# A minibinder against the strand edge and helices of HndB

The starting design is a 75-residue minibinder that lays its third strand alongside a strand of its target, the NADP-reducing hydrogenase subunit HndB. Its two helices rest against the target's N-terminal helical region. All structures and binding outcomes here are computed predictions, not laboratory measurements.

Target sequence: MKTIQELEEIRKRTFETIKVRREHSGTRIVVAMGTCGIKAGARDVMVSIMETVAEDNLTDVVIAQTGCTGNCDMEPIVEVYRPGQDKVTYVKMTPEKVAKIVKEHLAKGKVVSEYTMNS

Starting design: DLRIRFLLTKHGIMIIFEDEREAWYIFAKNEDEAAYFIADYVGGKYAKRHNMSKKEAEQMILEAMDELGRLLAAQ

Predicted starting complex, target first:
Amino acid sequence: MKTIQELEEIRKRTFETIKVRREHSGTRIVVAMGTCGIKAGARDVMVSIMETVAEDNLTDVVIAQTGCTGNCDMEPIVEVYRPGQDKVTYVKMTPEKVAKIVKEHLAKGKVVSEYTMNS
Amino acid sequence: DLRIRFLLTKHGIMIIFEDEREAWYIFAKNEDEAAYFIADYVGGKYAKRHNMSKKEAEQMILEAMDELGRLLAAQ
């Protein structure tokens, strides 16, 4: 379908479009997907993250999963990493709560402190 | 070995990168953005981490884009 030259042309023009949207570059959101987390609803939380990222058109945000954190009582656990910030850990997440984290923290940089482990 | 898969959504394309250690996702609004993100990761961090030649990385990128093109045409 595509040649290397066509891909290079696509990359060049697409970079111009993306660079305006890249304020989220380096941002990661990580869902704990161990057995305890899955039983507590981590799959629904992951789906909500994916849907909200797509709906809000958040470019260059990485969504990842990891295994059990060893803290099952607080699952589903979601960790957010942004350049220049310490990791923020959110606990007892639901699809509704994590959608708010995507909109406030990932998109705008505003920590949702009432959902954090220290709240 | 890296696997690159796709979830087609009404808002765009969710790209899935999966290897021996991890799986992670990035949203692309359209096929052109998907090409950018795949080339950026495969040609950058992945190729460096695995001492991959430029030609090997380019082939992997082209194969992923061919798969995406087939999926888009089928919908």

On the binder's third strand, Tyr25 makes a backbone hydrogen bond to target Ile63, while Trp24 and Phe27 cover nearby nonpolar side chains. On its first helix, Glu31, Asp32 and Glu33 form salt bridges with target Lys2, Arg13 and Arg21. Each mutant is made from and compared with the template, the best design so far, and substitutions carry forward only where stated.

## The paired strand and the binder's helices

Trp24Val/Tyr25Gln/Phe27Tyr alters three aromatic residues, which touch target Val62 and Ala64, Met50 and Ile63, and Val53, Ala54 and Asn57, respectively. Computed binding goes down. The backbone hydrogen bond survives, but these positions lose their packing on target Ala64, Met50, Ile63 and Val53, suggesting that strand pairing needs hydrophobic cover.

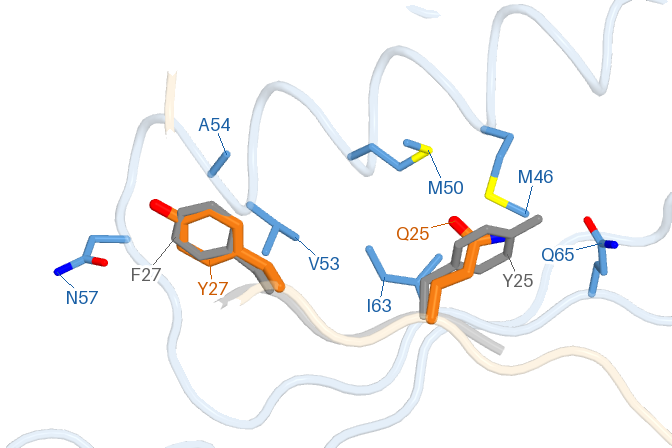
Phe27Tyr and Tyr25Gln, with old side chains gray and new ones orange, beside target Met50, Val53, Ala54 and Ile63 in blue. In every panel, a dashed line is a polar contact in that particular model; the discussion ignores those that don't recur across predictions.

In Glu33Ser/Ala35Leu/Glu58Ile, the replaced Glu33 pairs with target Arg21, Ala35 grazes target Leu7 and Ile10, and Glu58 rests on target Ile4. The mutant scores below the template. It has no reliably modelled placement, so contacts cannot explain the loss.

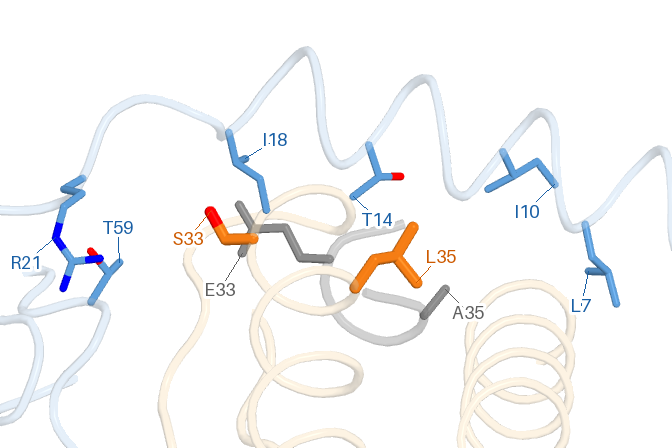
Glu33Ser and Ala35Leu with target Leu7, Ile10, Ile18 and Arg21.

Gly69Val adds a side chain at a second-helix position that makes no steady target contact. Predicted binding stays about the same. The valine also finds no lasting partner, which probably explains the indifference.

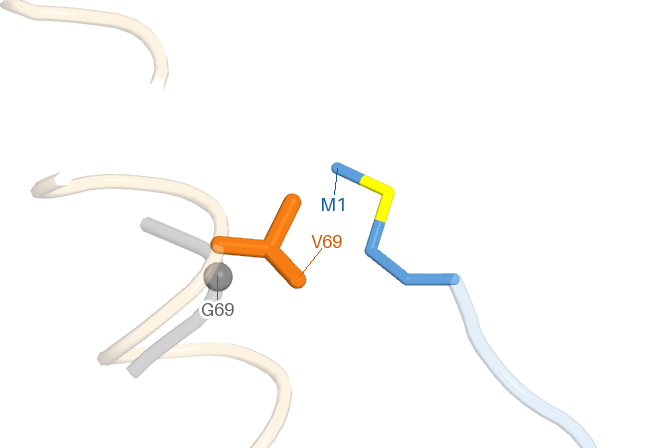
Gly69Val with target Met1.

## The Met50 patch and the charged rim

Met14Trp/Glu33Trp replaces a second-strand methionine lying on target Met50 and Ile63, and the glutamate that meets target Thr14, Ile18 and Arg21. The pair is predicted to boost binding, and the mutant becomes the template. Trp14 keeps the methionine's partners and adds target Val53 and Ala54, while Trp33 trades the salt bridge for contact with target Thr59. Either indole could help by burying more surface.

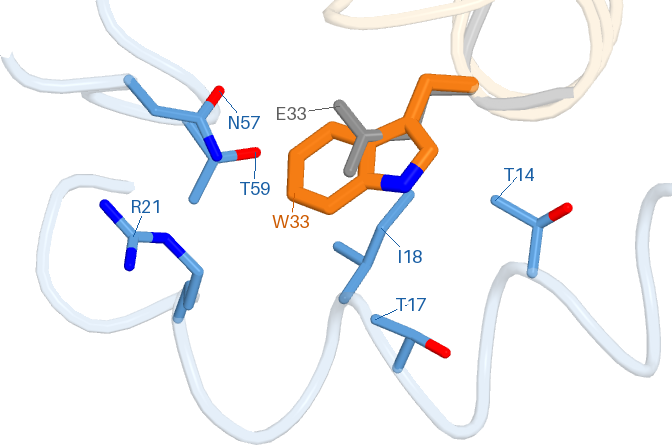
Glu33Trp among target Thr14, Ile18, Arg21 and Thr59.

Trp33Glu takes the ring off target Thr14, Ile18 and Thr59. Computed binding holds level, and the template keeps Trp33. The glutamate touches target Ile18 and regains the Arg21 salt bridge, apparently an even trade. Because this mutant differs from the start only by Met14Trp, it points to Trp14 as the source of the earlier gain.

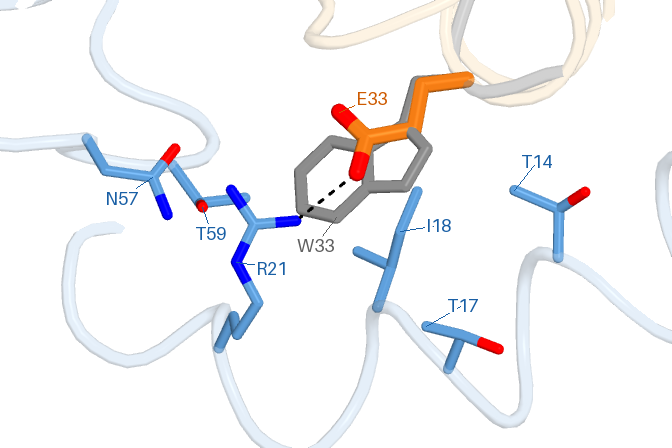
Trp33Glu beside target Thr14, Ile18, Arg21 and Thr59.

Glu31Lys reverses the charge of the first-helix residue paired with target Lys2. The mutant scores alongside the template. The lysine makes no steady contact, so the lost salt bridge seems to be worth little, as is common where water competes for charged groups.

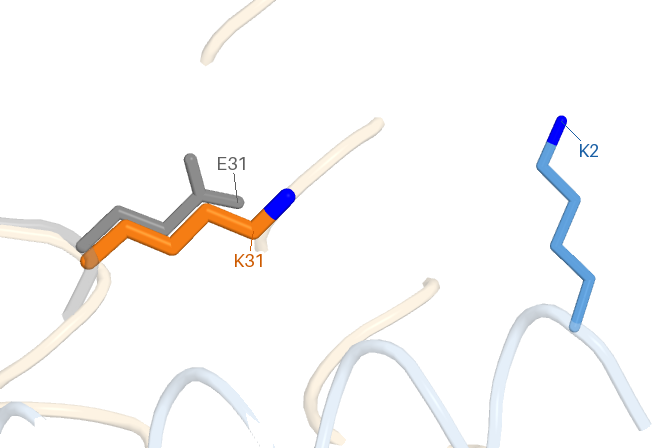
Glu31Lys with target Lys2.

## Along the binder's sheet

Leu7Tyr enlarges a residue on the binder's first strand that only brushes target Met50. There is no clear predicted change. Although binder Phe27 gains a backbone hydrogen bond to target Asp60, the tyrosine itself still only skims the methionine and probably buries little extra surface.

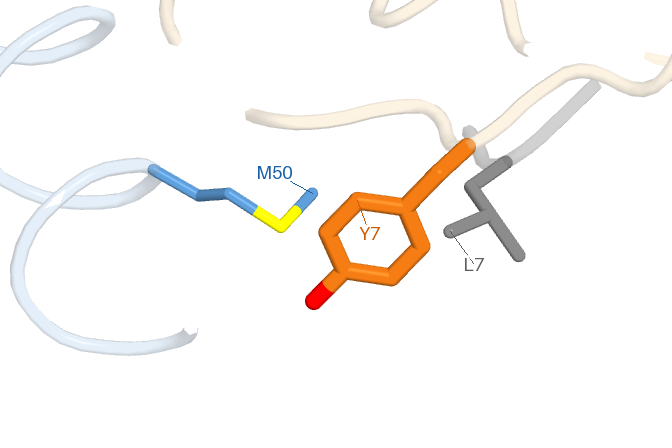
Leu7Tyr with target Met50.

Tyr25Met/Ile26Tyr changes neighbours on the third strand. In this template Tyr25 covers target Met46, Met50, Ile63 and Gln65, and Ile26 touches target Asp60. Computed binding hardly moves. Met25 keeps the backbone bond and lies against target Met46, Ile63 and Ala64, while Tyr26 meets target Val62. A long nonpolar chain appears able to stand in for the ring at position 25.

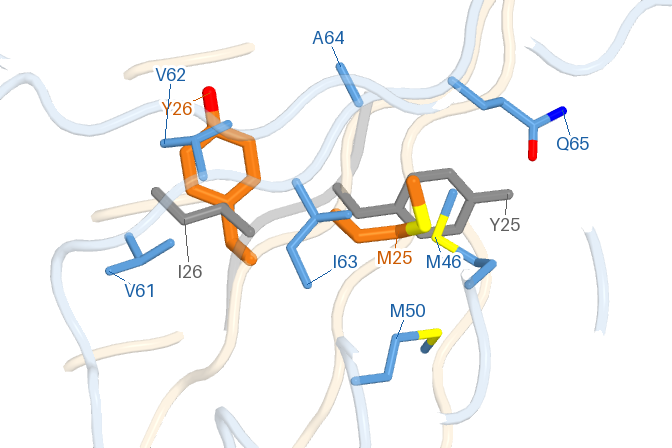
Tyr25Met and Ile26Tyr with target Met46, Met50, Val62 and Ile63.

Lys29Asn/Trp33Glu/Asp40Glu alters a loop lysine resting on target Asn57, the tryptophan over target Ile18, and a first-helix aspartate without a steady partner. The result is neither a predicted gain nor a loss. Asn29 hydrogen-bonds to target Asn57, and Glu33 and Glu40 pair with target Arg21 and Arg22. Glu40 also approaches target Asp60, so repulsion and the cost of shedding water may offset the new bonds.

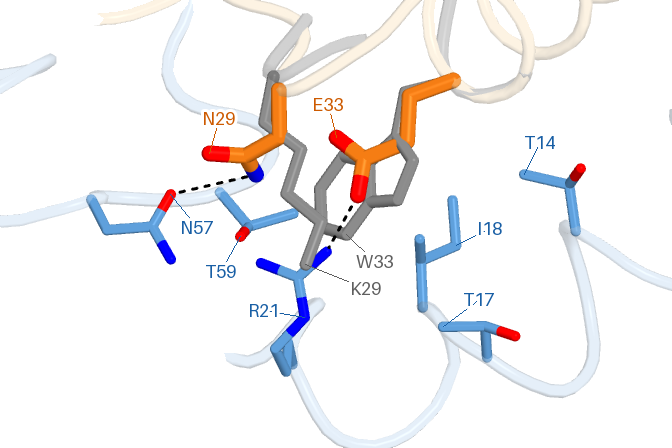
Trp33Glu and Lys29Asn near target Ile18, Arg21 and Asn57.

Trp24Leu/Tyr25Val/Asp66Met replaces the rings covering target Val62, Ala64 and the Met50 patch, plus a second-helix aspartate that grazes target Met1 and Lys2. The predicted loss is large. Leu24 retains only target Val62, Val25 keeps only its backbone bond, and Met66 reaches target Met1. Uncovering the hydrophobic patch is the likely cause, though no single substitution is isolated.

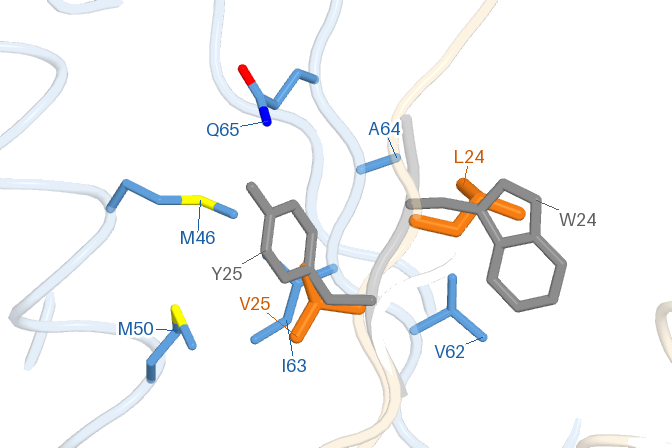
Tyr25Val and Trp24Leu with target Met46, Met50, Val62 and Ala64.

Tyr25Phe/Tyr36Trp/Phe37Ala changes the tyrosine hydrogen-bonded to target Gln65 and two first-helix rings. Tyr36 contacts target Arg11, Thr14, Phe15, Ile18 and Arg22, while Phe37 lightly touches target Ile18, Thr59 and Asp60. The mutant scores about even with the template. Phe25 preserves the tyrosine's packing, Trp36 keeps only target Ile18 and Arg22, and Ala37 has no steady contact. Nonpolar bulk thus seems to matter more at position 25 than the hydroxyl does.

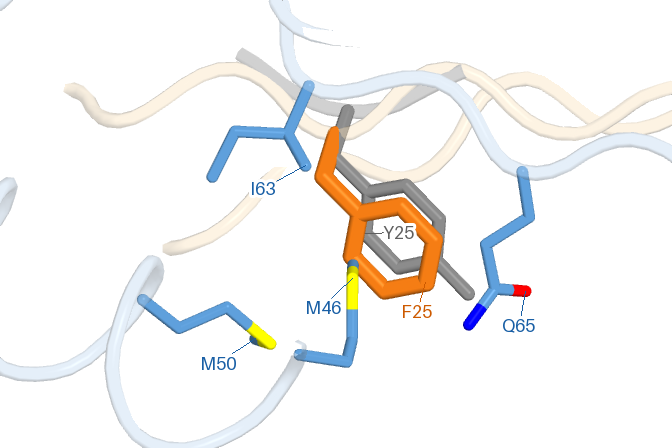
Tyr25Phe among target Met46, Met50, Ile63 and Gln65.

Ala23Val alters a third-strand residue whose backbone hydrogen-bonds to target Gln65. Computed binding goes up, and Val23 joins the template. The valine only grazes target Ala64 and Gln65, but binder Glu22 gains a salt bridge with target Arg28. Beta-branched residues favor extended backbones, so valine may act by steadying the strand.

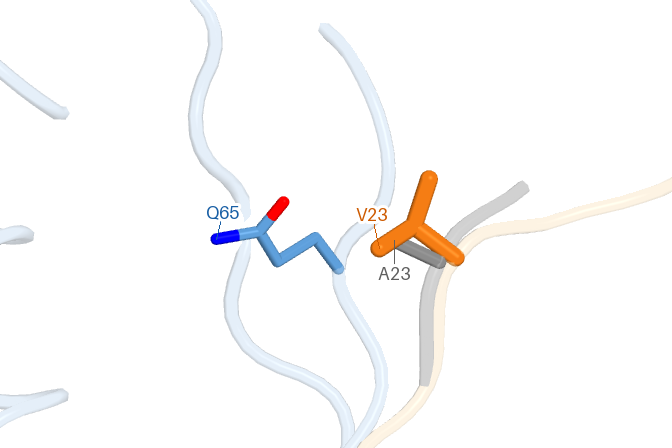
Ala23Val beside target Gln65.

## The target's N-terminal helix

Trp33Glu/Ala39Met/Tyr41Glu changes three residues on the binder's first helix. Trp33 covers target Thr14, Thr17, Ile18 and Thr59, Ala39 touches target Arg11, and Tyr41 has no steady partner. The combination is predicted to improve binding, and all three carry forward. Glu33 pairs again with target Arg21, Met39 spans target Leu7, Glu8 and Arg11, and Glu41 stays unengaged. Trp33Glu alone makes little difference in the earlier template, so added packing at 39 or an indirect effect at 41 may contribute, but the credit cannot be assigned.

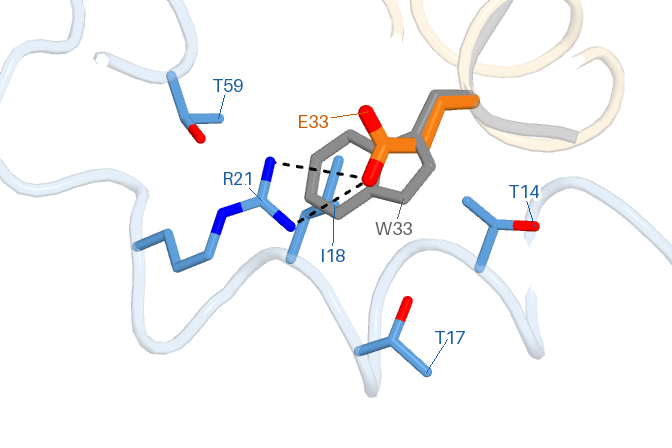
Trp33Glu with target Thr14, Thr17, Ile18 and Arg21.

Glu58Leu removes the charge from a second-helix residue lying on target Ile4. Predicted binding is essentially unchanged. The leucine keeps that partner, while binder Leu62 shifts from target Thr3 and Ile4 to Leu7. Packing seems to be redistributed rather than increased.

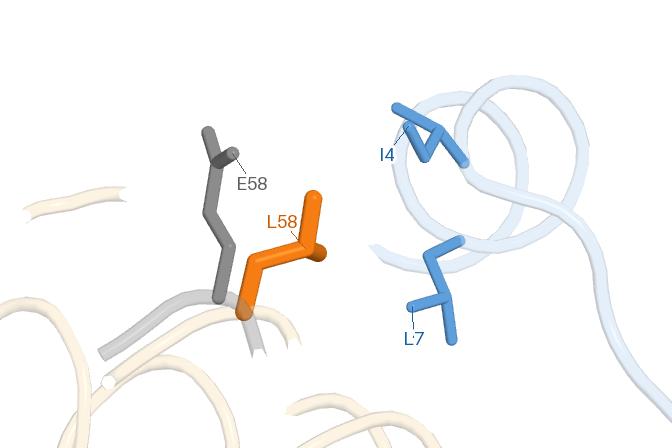
Glu58Leu with target Ile4 and Leu7.

## The two faces of the paired sheet

Trp14Asn/Glu22Gly replaces the indole on target Met50, Val53 and Ile63, and the loop glutamate paired with target Arg28. This is predicted to impair binding. Asn14 reaches only target Met50, the salt bridge disappears, and binder Tyr25 loses its packing against target Gln65. The result fits a need for hydrophobic bulk at 14, although the lost charge or a looser loop could contribute.

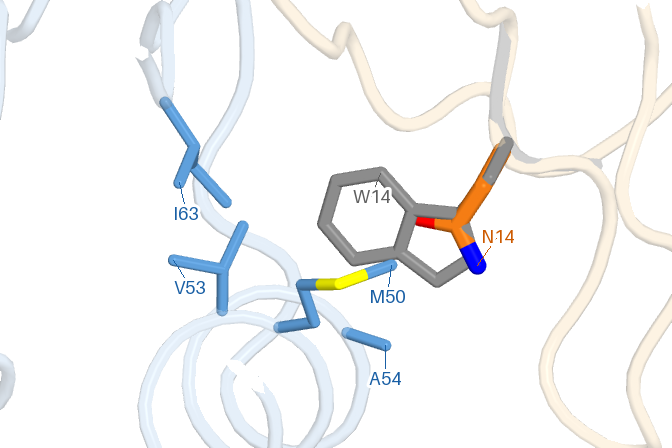
Trp14Asn with target Met50, Val53, Ala54 and Ile63.

Trp24Ile/Met39Gly shrinks one residue lying on target Val62 and Ala64 and another spanning target Leu7, Glu8 and Arg11. Computed binding remains comparable. Ile24 keeps both partners, unlike valine or leucine there, which may explain why it is tolerated. Gly39 scarcely reaches target Arg11, which now hydrogen-bonds to the binder's backbone at Ala35 and Tyr36. The methionine's packing therefore appears dispensable or replaceable.

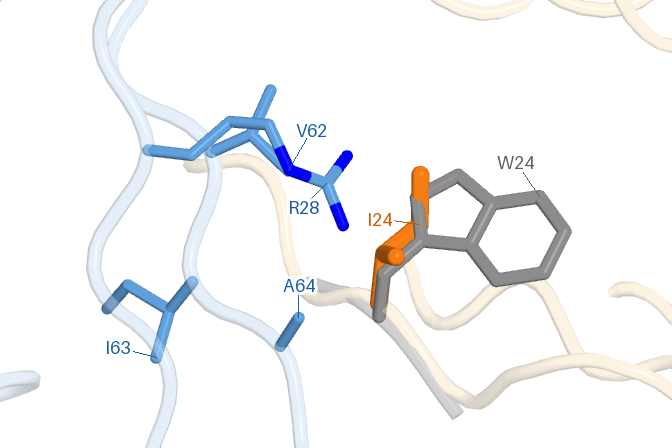
Trp24Ile with target Arg28, Val62, Ile63 and Ala64.

## The whole interface

The best design in the series carries Met14Trp/Ala23Val/Ala39Met/Tyr41Glu. It scores far above the start, and its interface is modelled with confidence.

Final design: DLRIRFLLTKHGIWIIFEDEREVWYIFAKNEDEAAYFIMDEVGGKYAKRHNMSKKEAEQMILEAMDELGRLLAAQ

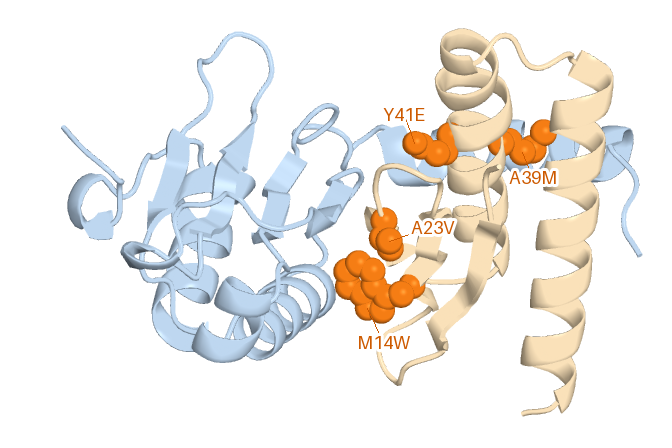
The final complex, with the target pale blue, the binder pale orange and side chains that differ from the start as orange spheres.

The predictions favor a binder that pairs its backbone with target Ile63 and Gln65 and covers the adjoining hydrophobic surface of Met46, Met50 and Val53. On the binder, that means tryptophan at 14, an aromatic ring or methionine at 25, and a strand-forming valine at 23. Position 24 suits tryptophan or isoleucine, which reach both target Val62 and Ala64.

The binder's helices allow more latitude. Glutamate and tryptophan serve about equally at 33, and Glu33, Met39 and Glu41 are favored as a group, while the salt bridge at 31 and the one added at 40 bring no evident predicted benefit. The changes to avoid are chiefly short or polar side chains at 14 and 25: every mutant carrying one, always alongside other substitutions, has weaker computed binding, even where the backbone pairing persists.